Interviewer: A phenylalanine on a target helix, met by an arginine, a lysine and an isoleucine from the binder, marks this site. The target is a type VI secretion system VasI/EvfG family protein from Marinomonas, possibly one domain of it, and the design is a 66-residue minibinder.

Target: MNFRCVIISLWFITGAAWGASNCESESSNQAFNACLIKSLTADFLSPKVDNGRWVYSLHPKKEEQERSTFIATLLSSSKIHYLDNPVAMTVRCDNKKTELEIHWDGVVIQEGKVNITYHFDDALPQPAKWPLSLAQQSVYVSNPGDFIQTLATKRTFRVQISSQDAPTVSATFYLKGLSNLLPHMQGICF

Starting design: MTRKEKIEKMQEIVSELDKEDASLLLQALEKIEEEGSLSPEFEFLVSALNPFAKEKLDEMIEIYEQ

A model of the two together, with the target as the first chain:
Amino acid sequence: MNFRCVIISLWFITGAAWGASNCESESSNQAFNACLIKSLTADFLSPKVDNGRWVYSLHPKKEEQERSTFIATLLSSSKIHYLDNPVAMTVRCDNKKTELEIHWDGVVIQEGKVNITYHFDDALPQPAKWPLSLAQQSVYVSNPGDFIQTLATKRTFRVQISSQDAPTVSATFYLKGLSNLLPHMQGICF
Amino acid sequence: MTRKEKIEKMQEIVSELDKEDASLLLQALEKIEEEGSLSPEFEFLVSALNPFAKEKLDEMIEIYEQ
Repeated sequence: MNFRCVIISLWFITGAAWGASNCESESSNQAFNACLIKSLTADFLSPKVDNGRWVYSLHPKKEEQERSTFIATLLSSSKIHYLDNPVAMTVRCDNKKTELEIHWDGVVIQEGKVNITYHFDDALPQPAKWPLSLAQQSVYVSNPGDFIQTLATKRTFRVQISSQDAPTVSATFYLKGLSNLLPHMQGICF
Repeated sequence: MTRKEKIEKMQEIVSELDKEDASLLLQALEKIEEEGSLSPEFEFLVSALNPFAKEKLDEMIEIYEQ
């Protein structure tokens, strides 16, 4: 029995008929492209919220898959001063298992030789002992669920990594929009 | 390529992706449409997902620009 042919036929028929066919009549190629992208995104995420500079994706589970996932990324407003790379903060959630990663692309973080400090808004810096990724370019924030909910109440988050053997690096994150993403995280991250 | 062909190729690529990858890549195209180029933040996020998603983003951009 060839399930591939049946599946392919059903998907192509339903997708093509409902998605983007109305876009062909647009008066310009720019209008066509905008229509096509809007049509293709119609089956994803709820209407946009003000998410600031966060880029996010939500994948709701189907009953048979039993997997809901959420991912969101925010780039720092600053760049690593001796590199041309921003710092990325990524939330990853799968079935109430949550990660908050801060990735310092191009920086090697030497375990046991660095001091991590952070602060919110105008508060004083606090020390952190966040575990490293295997490639030693990222740190994973401890208690990420609670930390994300705290972040959602703040305007800025600053992180600094200092070492005797390497230049100090820092990142500033403008957190606007995170609070509006919290409803999308319920049941997936928390 | 024709508009119909562009629609069909885009729909095929989207169907090959899981939904979170597809949503992210479509957001990247939306930013290109709005701003004229892909920002470093979208390039970084796609690279963090997997090489297959990066490959598909490149295919979508090529189709989009035709």

Designer: Every structure and binding change we discuss is a computational prediction, not an observation.

Interviewer: Does K6R+V14E+E33K tend to improve or spoil binding?

Designer: It tends to spoil predicted binding, so the starting design stays. Binder K6 hydrogen-bonds to target N33, V14 grazes target F44, and E33 rests against target A34 and I37. The variant cannot be placed reliably, so the contacts single out no swap.

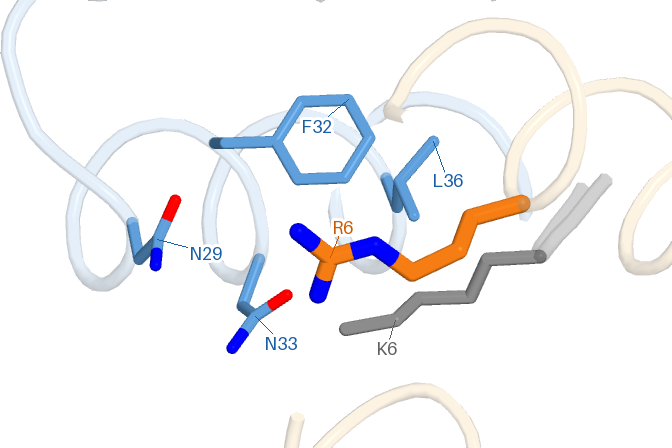
K6R, with the old side chain gray, the new one orange, and target N29, F32, N33 and L36 blue. Each close-up shows one of several predicted models, with close polar atoms joined by dashes; the text follows the consensus of the predictions, so the two can differ.

Interviewer: Does L45M enhance binding?

Designer: Yes, it enhances modelled binding and becomes the best design so far. On binder helix 3, leucine meets target strand residues V55 and T73. Methionine keeps both and adds I71, though binder K6 loses target L36. The longer, flexible chain probably covers this surface better.

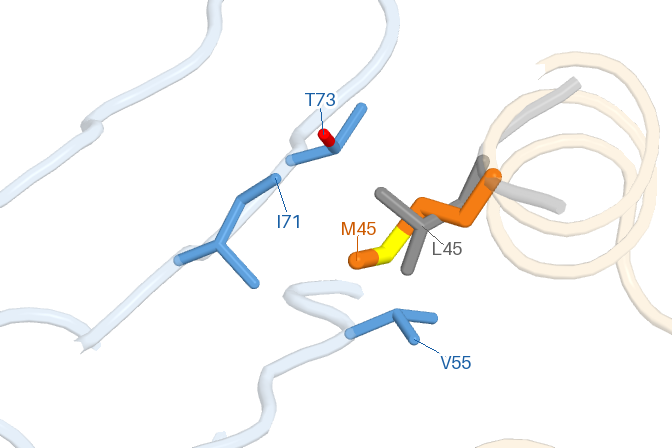
L45M beside target V55, I71 and T73.

Interviewer: With M45 carried forward, does S23V+E33Y+F42Y give better affinity?

Designer: No, far poorer predicted affinity. Beforehand, binder S23 brushes target F44 and S57, E33 meets target A34, and F42 meets target V55. Each swap adds bulk, but without a dependable structure, crowding is only a guess.

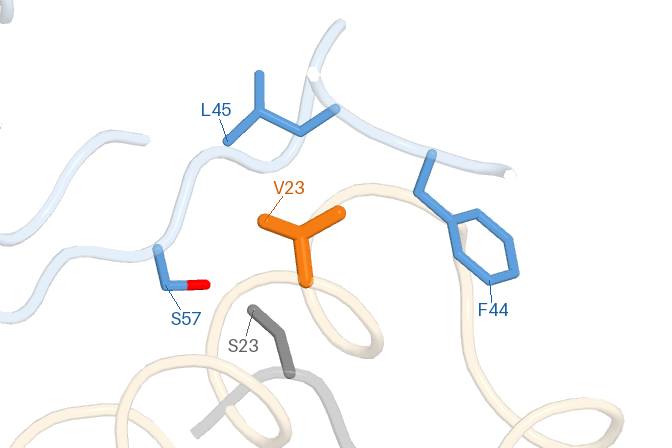
S23V near target F44, L45 and S57.

Interviewer: If K19Y+L29F+M45L were built, would it beat the best design so far?

Designer: Probably not; it is expected to fall short. Binder position 19 trades target F44 and H59 for target L45, while positions 29 and 45 keep their partners. Binder E41 loses its salt bridge to target R53, and E20 its hydrogen bond to target T69. Those losses may contribute, as may giving up methionine.

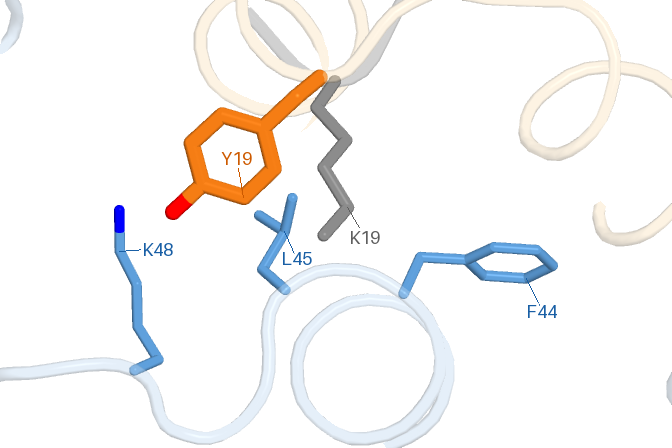
K19Y near target F44, L45 and K48, with the old binder laid onto the new pose.

Interviewer: Claim: S23V+E30R+E41G is a better binder. Agree or disagree?

Designer: Disagree; it is predicted to bind far worse. Binder E30 and E41 form salt bridges with target K48 and R53, respectively. The new arrangement is uncertain, but reversing one charge and deleting the other would presumably break both.

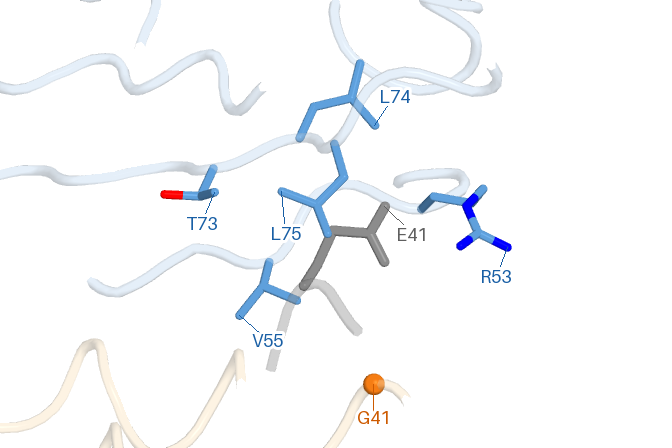
E41G near target R53, V55 and L75, with the variant laid onto the earlier pose.

Interviewer: With S15H+K19D+E41Y, does the binder become less sticky?

Designer: Yes, less sticky in the prediction. Binder position 15 has no lasting contact either way, and D19 loses target F44 and H59. Y41 gives up the R53 salt bridge and lies against target L75, N85, P86 and D105 as the binder shifts. These new contacts apparently fail to repay the losses.

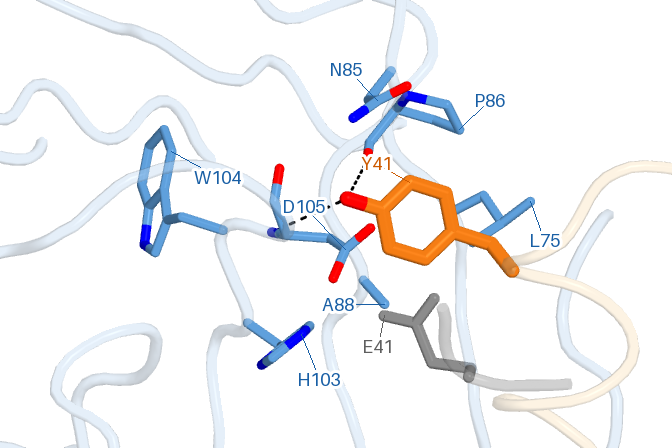
E41Y near target L75, N85, P86 and D105, with the old binder laid onto the new pose.

Interviewer: Does E41G alone tend to improve or spoil binding?

Designer: It tends to spoil computed binding. This helix 3 glutamate pairs with target R53 and hydrogen-bonds to the backbone of target L75. Glycine holds on to nothing, and the binder shifts. The single swap suggests that the glutamate helps position the helix.

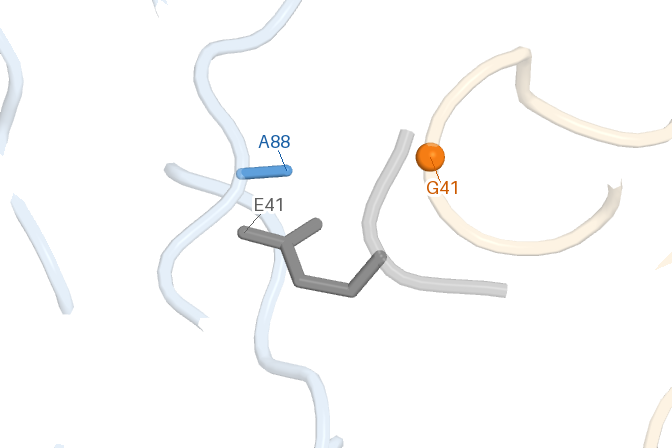
E41G near target A88, with the old binder laid onto the new pose.

Interviewer: Does R3A+K19L+E33D give better affinity?

Designer: No, much poorer modelled affinity. R3, on binder helix 1, hydrogen-bonds to target N29 and the backbone of E24, E26 and S28. Alanine still touches target E24 and F32 but makes none of those bonds. Binder L19 keeps target F44 and D33 keeps target A34, so I suspect the lost network, though it is not isolated here.

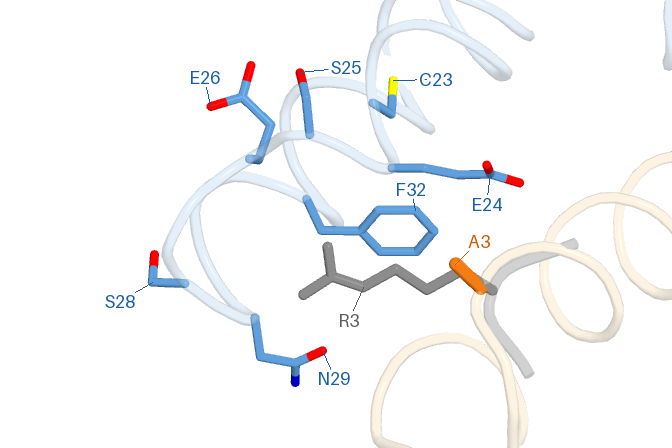
R3A beside target E24, E26, S28, N29 and F32.

Interviewer: Would R3I+I7Y+P40I, if built, beat the best design so far?

Designer: Probably not; it is predicted to fall far short, with no trustworthy placement. Isoleucine cannot supply the side-chain hydrogen bonds of binder R3, and tyrosine might crowd the spot where I7 meets target A20, E24 and F32. Binder P40 only skims target L75.

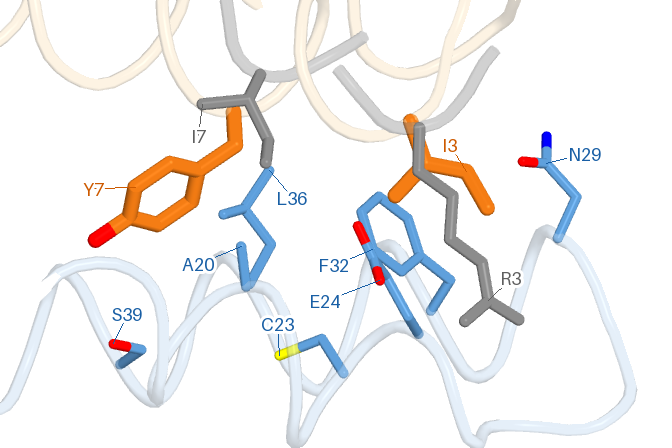
R3I+I7Y near target A20, E24, N29 and F32.

Interviewer: Claim: F44Y makes a better binder. Agree or disagree?

Designer: Disagree; computed binding is about equal, so the swap is not kept. The binder's ring stays against target T73 and A88 but loses L75, while binder K6 regains target L36. The hydroxyl seems tolerated without adding a hydrogen bond.

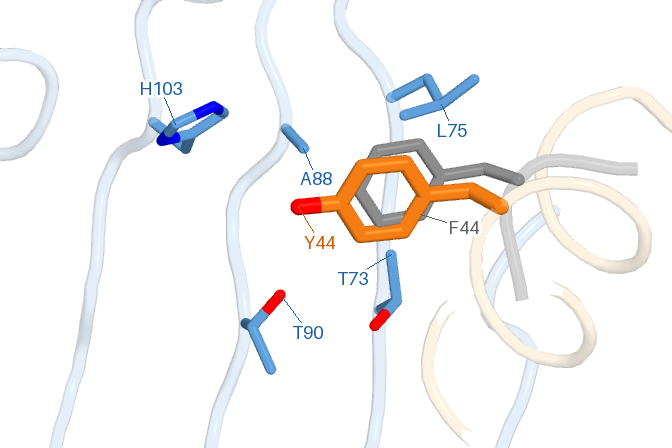
Binder F44Y beside target T73, L75 and A88.

Interviewer: With E30K, does the binder become less sticky?

Designer: Yes, it is expected to be less sticky. On binder helix 2, E30 touches target I37 and pairs with target K48. Lysine merely grazes target I37 and L45, and binder E34 also loses its bridge to K48. That target lysine appears to favor acidic neighbors.

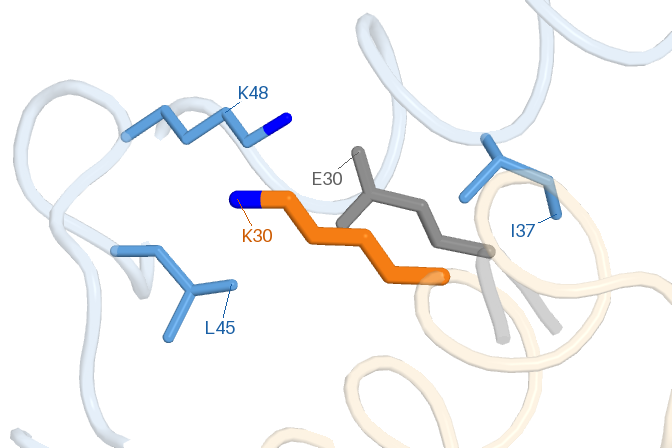
E30K near target I37, L45 and K48.

Interviewer: Does R3H tend to improve or spoil binding?

Designer: It spoils predicted binding badly, and this swap alone leaves the binder's placement unresolved. Histidine is shorter and usually neutral, so it probably cannot reproduce the hydrogen bonds that arginine fans out to the target backbone.

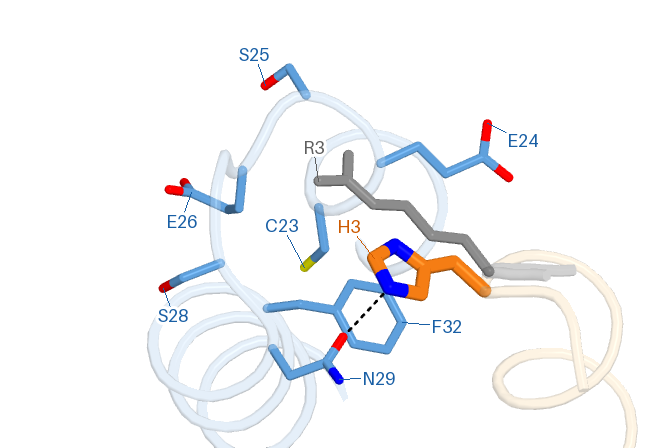
R3H beside target E24, E26, S28, N29 and F32.

Interviewer: Does R3I+E33L+Y64K give better affinity?

Designer: No, far poorer computed affinity. Besides replacing R3, it alters binder E33, next to target A34, and removes the helix 4 ring lying against target N33 and I37. No reliable complex emerges. Losing arginine could suffice, so we learn little about the other swaps.

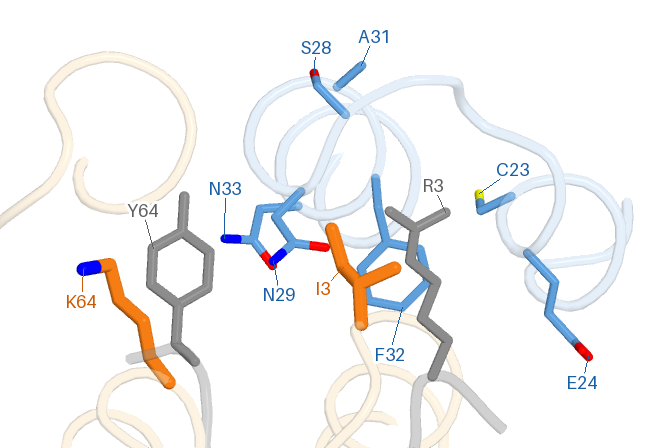
R3I+Y64K near target E24, N29, F32 and N33, with the variant laid onto the earlier pose.

Interviewer: Assuming R3F+K6F+L17Y were built, would it beat the best design so far?

Designer: Probably not; the prediction puts it far behind, with its position unclear. Binder R3 and K6 both touch target F32, while loop residue L17 has no stable partner. Aromatic rings might seem to suit F32, but they cannot donate arginine's hydrogen bonds, which may be the trouble.

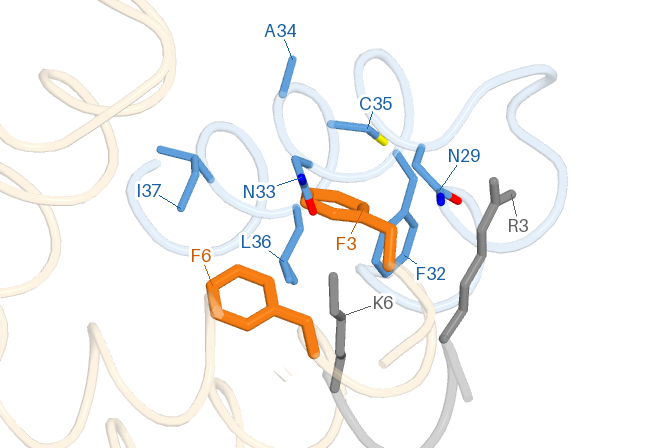
R3F+K6F near target N29, F32, N33 and L36, with the variant laid onto the earlier pose.

Interviewer: Claim: S23M+F44M+Y64S binds better. Agree or disagree?

Designer: Disagree; modelled binding is far worse. The binder loses one ring against target T73, L75 and A88 and another against target N33 and I37, while its lightly engaged S23 grows. Any of these could hurt, and the structure is too uncertain to separate them.

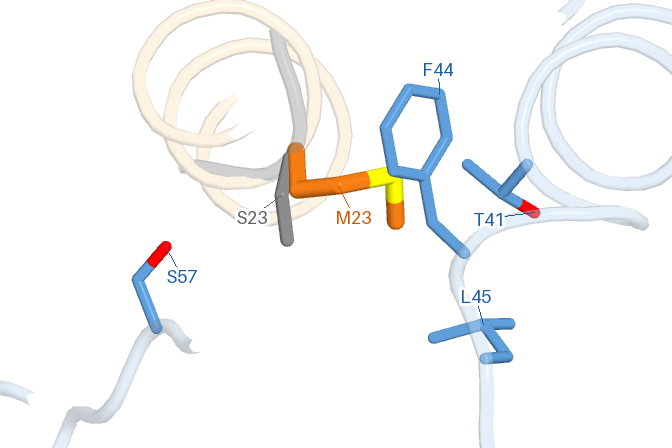
S23M near target T41, F44, L45 and S57, with the variant laid onto the earlier pose.

Interviewer: With R3Q+E20D+A22V, does the binder become less sticky?

Designer: Yes, it is predicted to be much less sticky, with no clear docking. Glutamine can hydrogen-bond but lacks arginine's reach and charge. Shortening binder E20, which bonds to target T69, or enlarging A22 against target F44 may also matter.

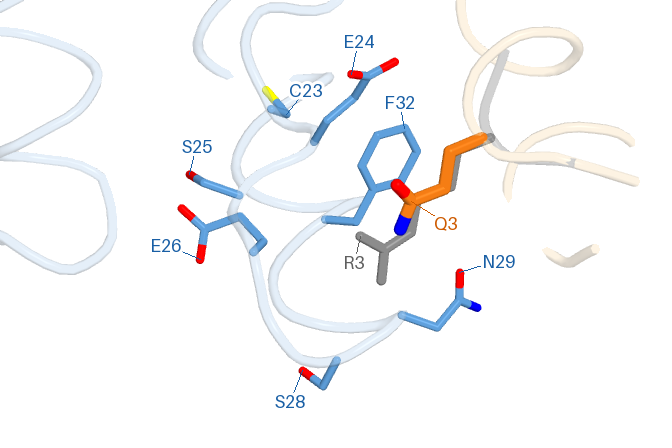
R3Q beside target E24, E26, S28, N29 and F32.

Interviewer: Does F42Y+F44Y+A48L give better affinity?

Designer: Yes, far better predicted affinity, and all three swaps are kept. On binder helix 3, Y42 retains target V55, and Y44 retains target T73, L75 and A88. L48 reaches target I71, where alanine has no lasting contact, and binder M45 adds target A72. Binder K19 loses target H59 but also escapes the like charge of target K62, and binder E20 loses a backbone hydrogen bond to target S57. Wider hydrophobic coverage is a plausible explanation, but no swap earns sole credit, and F44Y alone changes little.

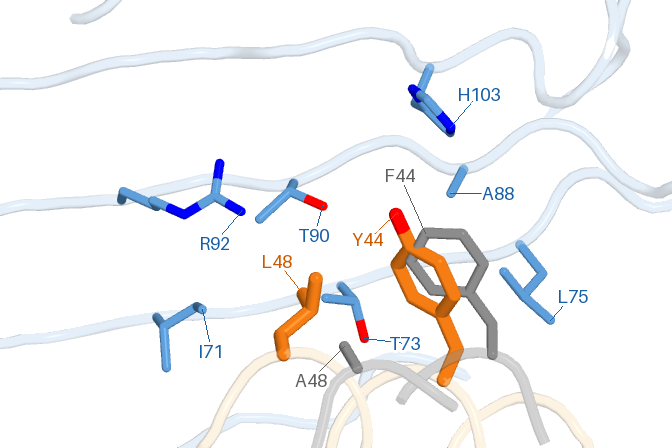
F44Y+A48L beside target I71, T73, L75 and A88.

Interviewer: Which design is best overall?

Designer: The one carrying F42Y+F44Y+L45M+A48L. It is predicted to bind far better than the start, with a confidently modelled interface.

Final design: MTRKEKIEKMQEIVSELDKEDASLLLQALEKIEEEGSLSPEYEYMVSLLNPFAKEKLDEMIEIYEQ

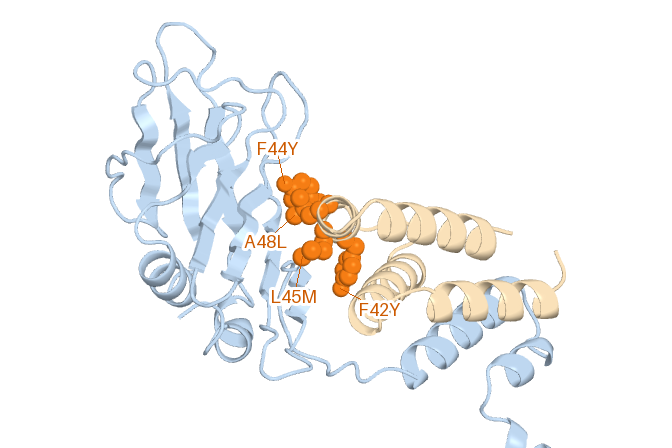
The final complex, with the target pale blue, the binder pale orange and side chains that differ from the start as orange spheres.

Interviewer: What does this target want from a binder?

Designer: The predictions favor arginine at binder position 3, lying against target F32 and bonding to the nearby backbone. Every variant replacing it fares far worse, although only histidine is tried alone. They also favor glutamates at binder positions 30 and 41, facing target K48 and R53.

Across the target's strands, they favor broad coverage from binder helix 3: aromatic rings at 42 and 44, methionine at 45 and, in that company, leucine at 48 reaching target I71. Binder I7, M10, L26, L29 and Y64 cover the target's helical side, though no single swap tests them.

The predictions argue against replacing binder R3, putting a positive charge at 30 or stripping the side chain from 41. Enlarging binder S23 or removing the Y64 ring also looks risky, but that evidence comes only from combined swaps.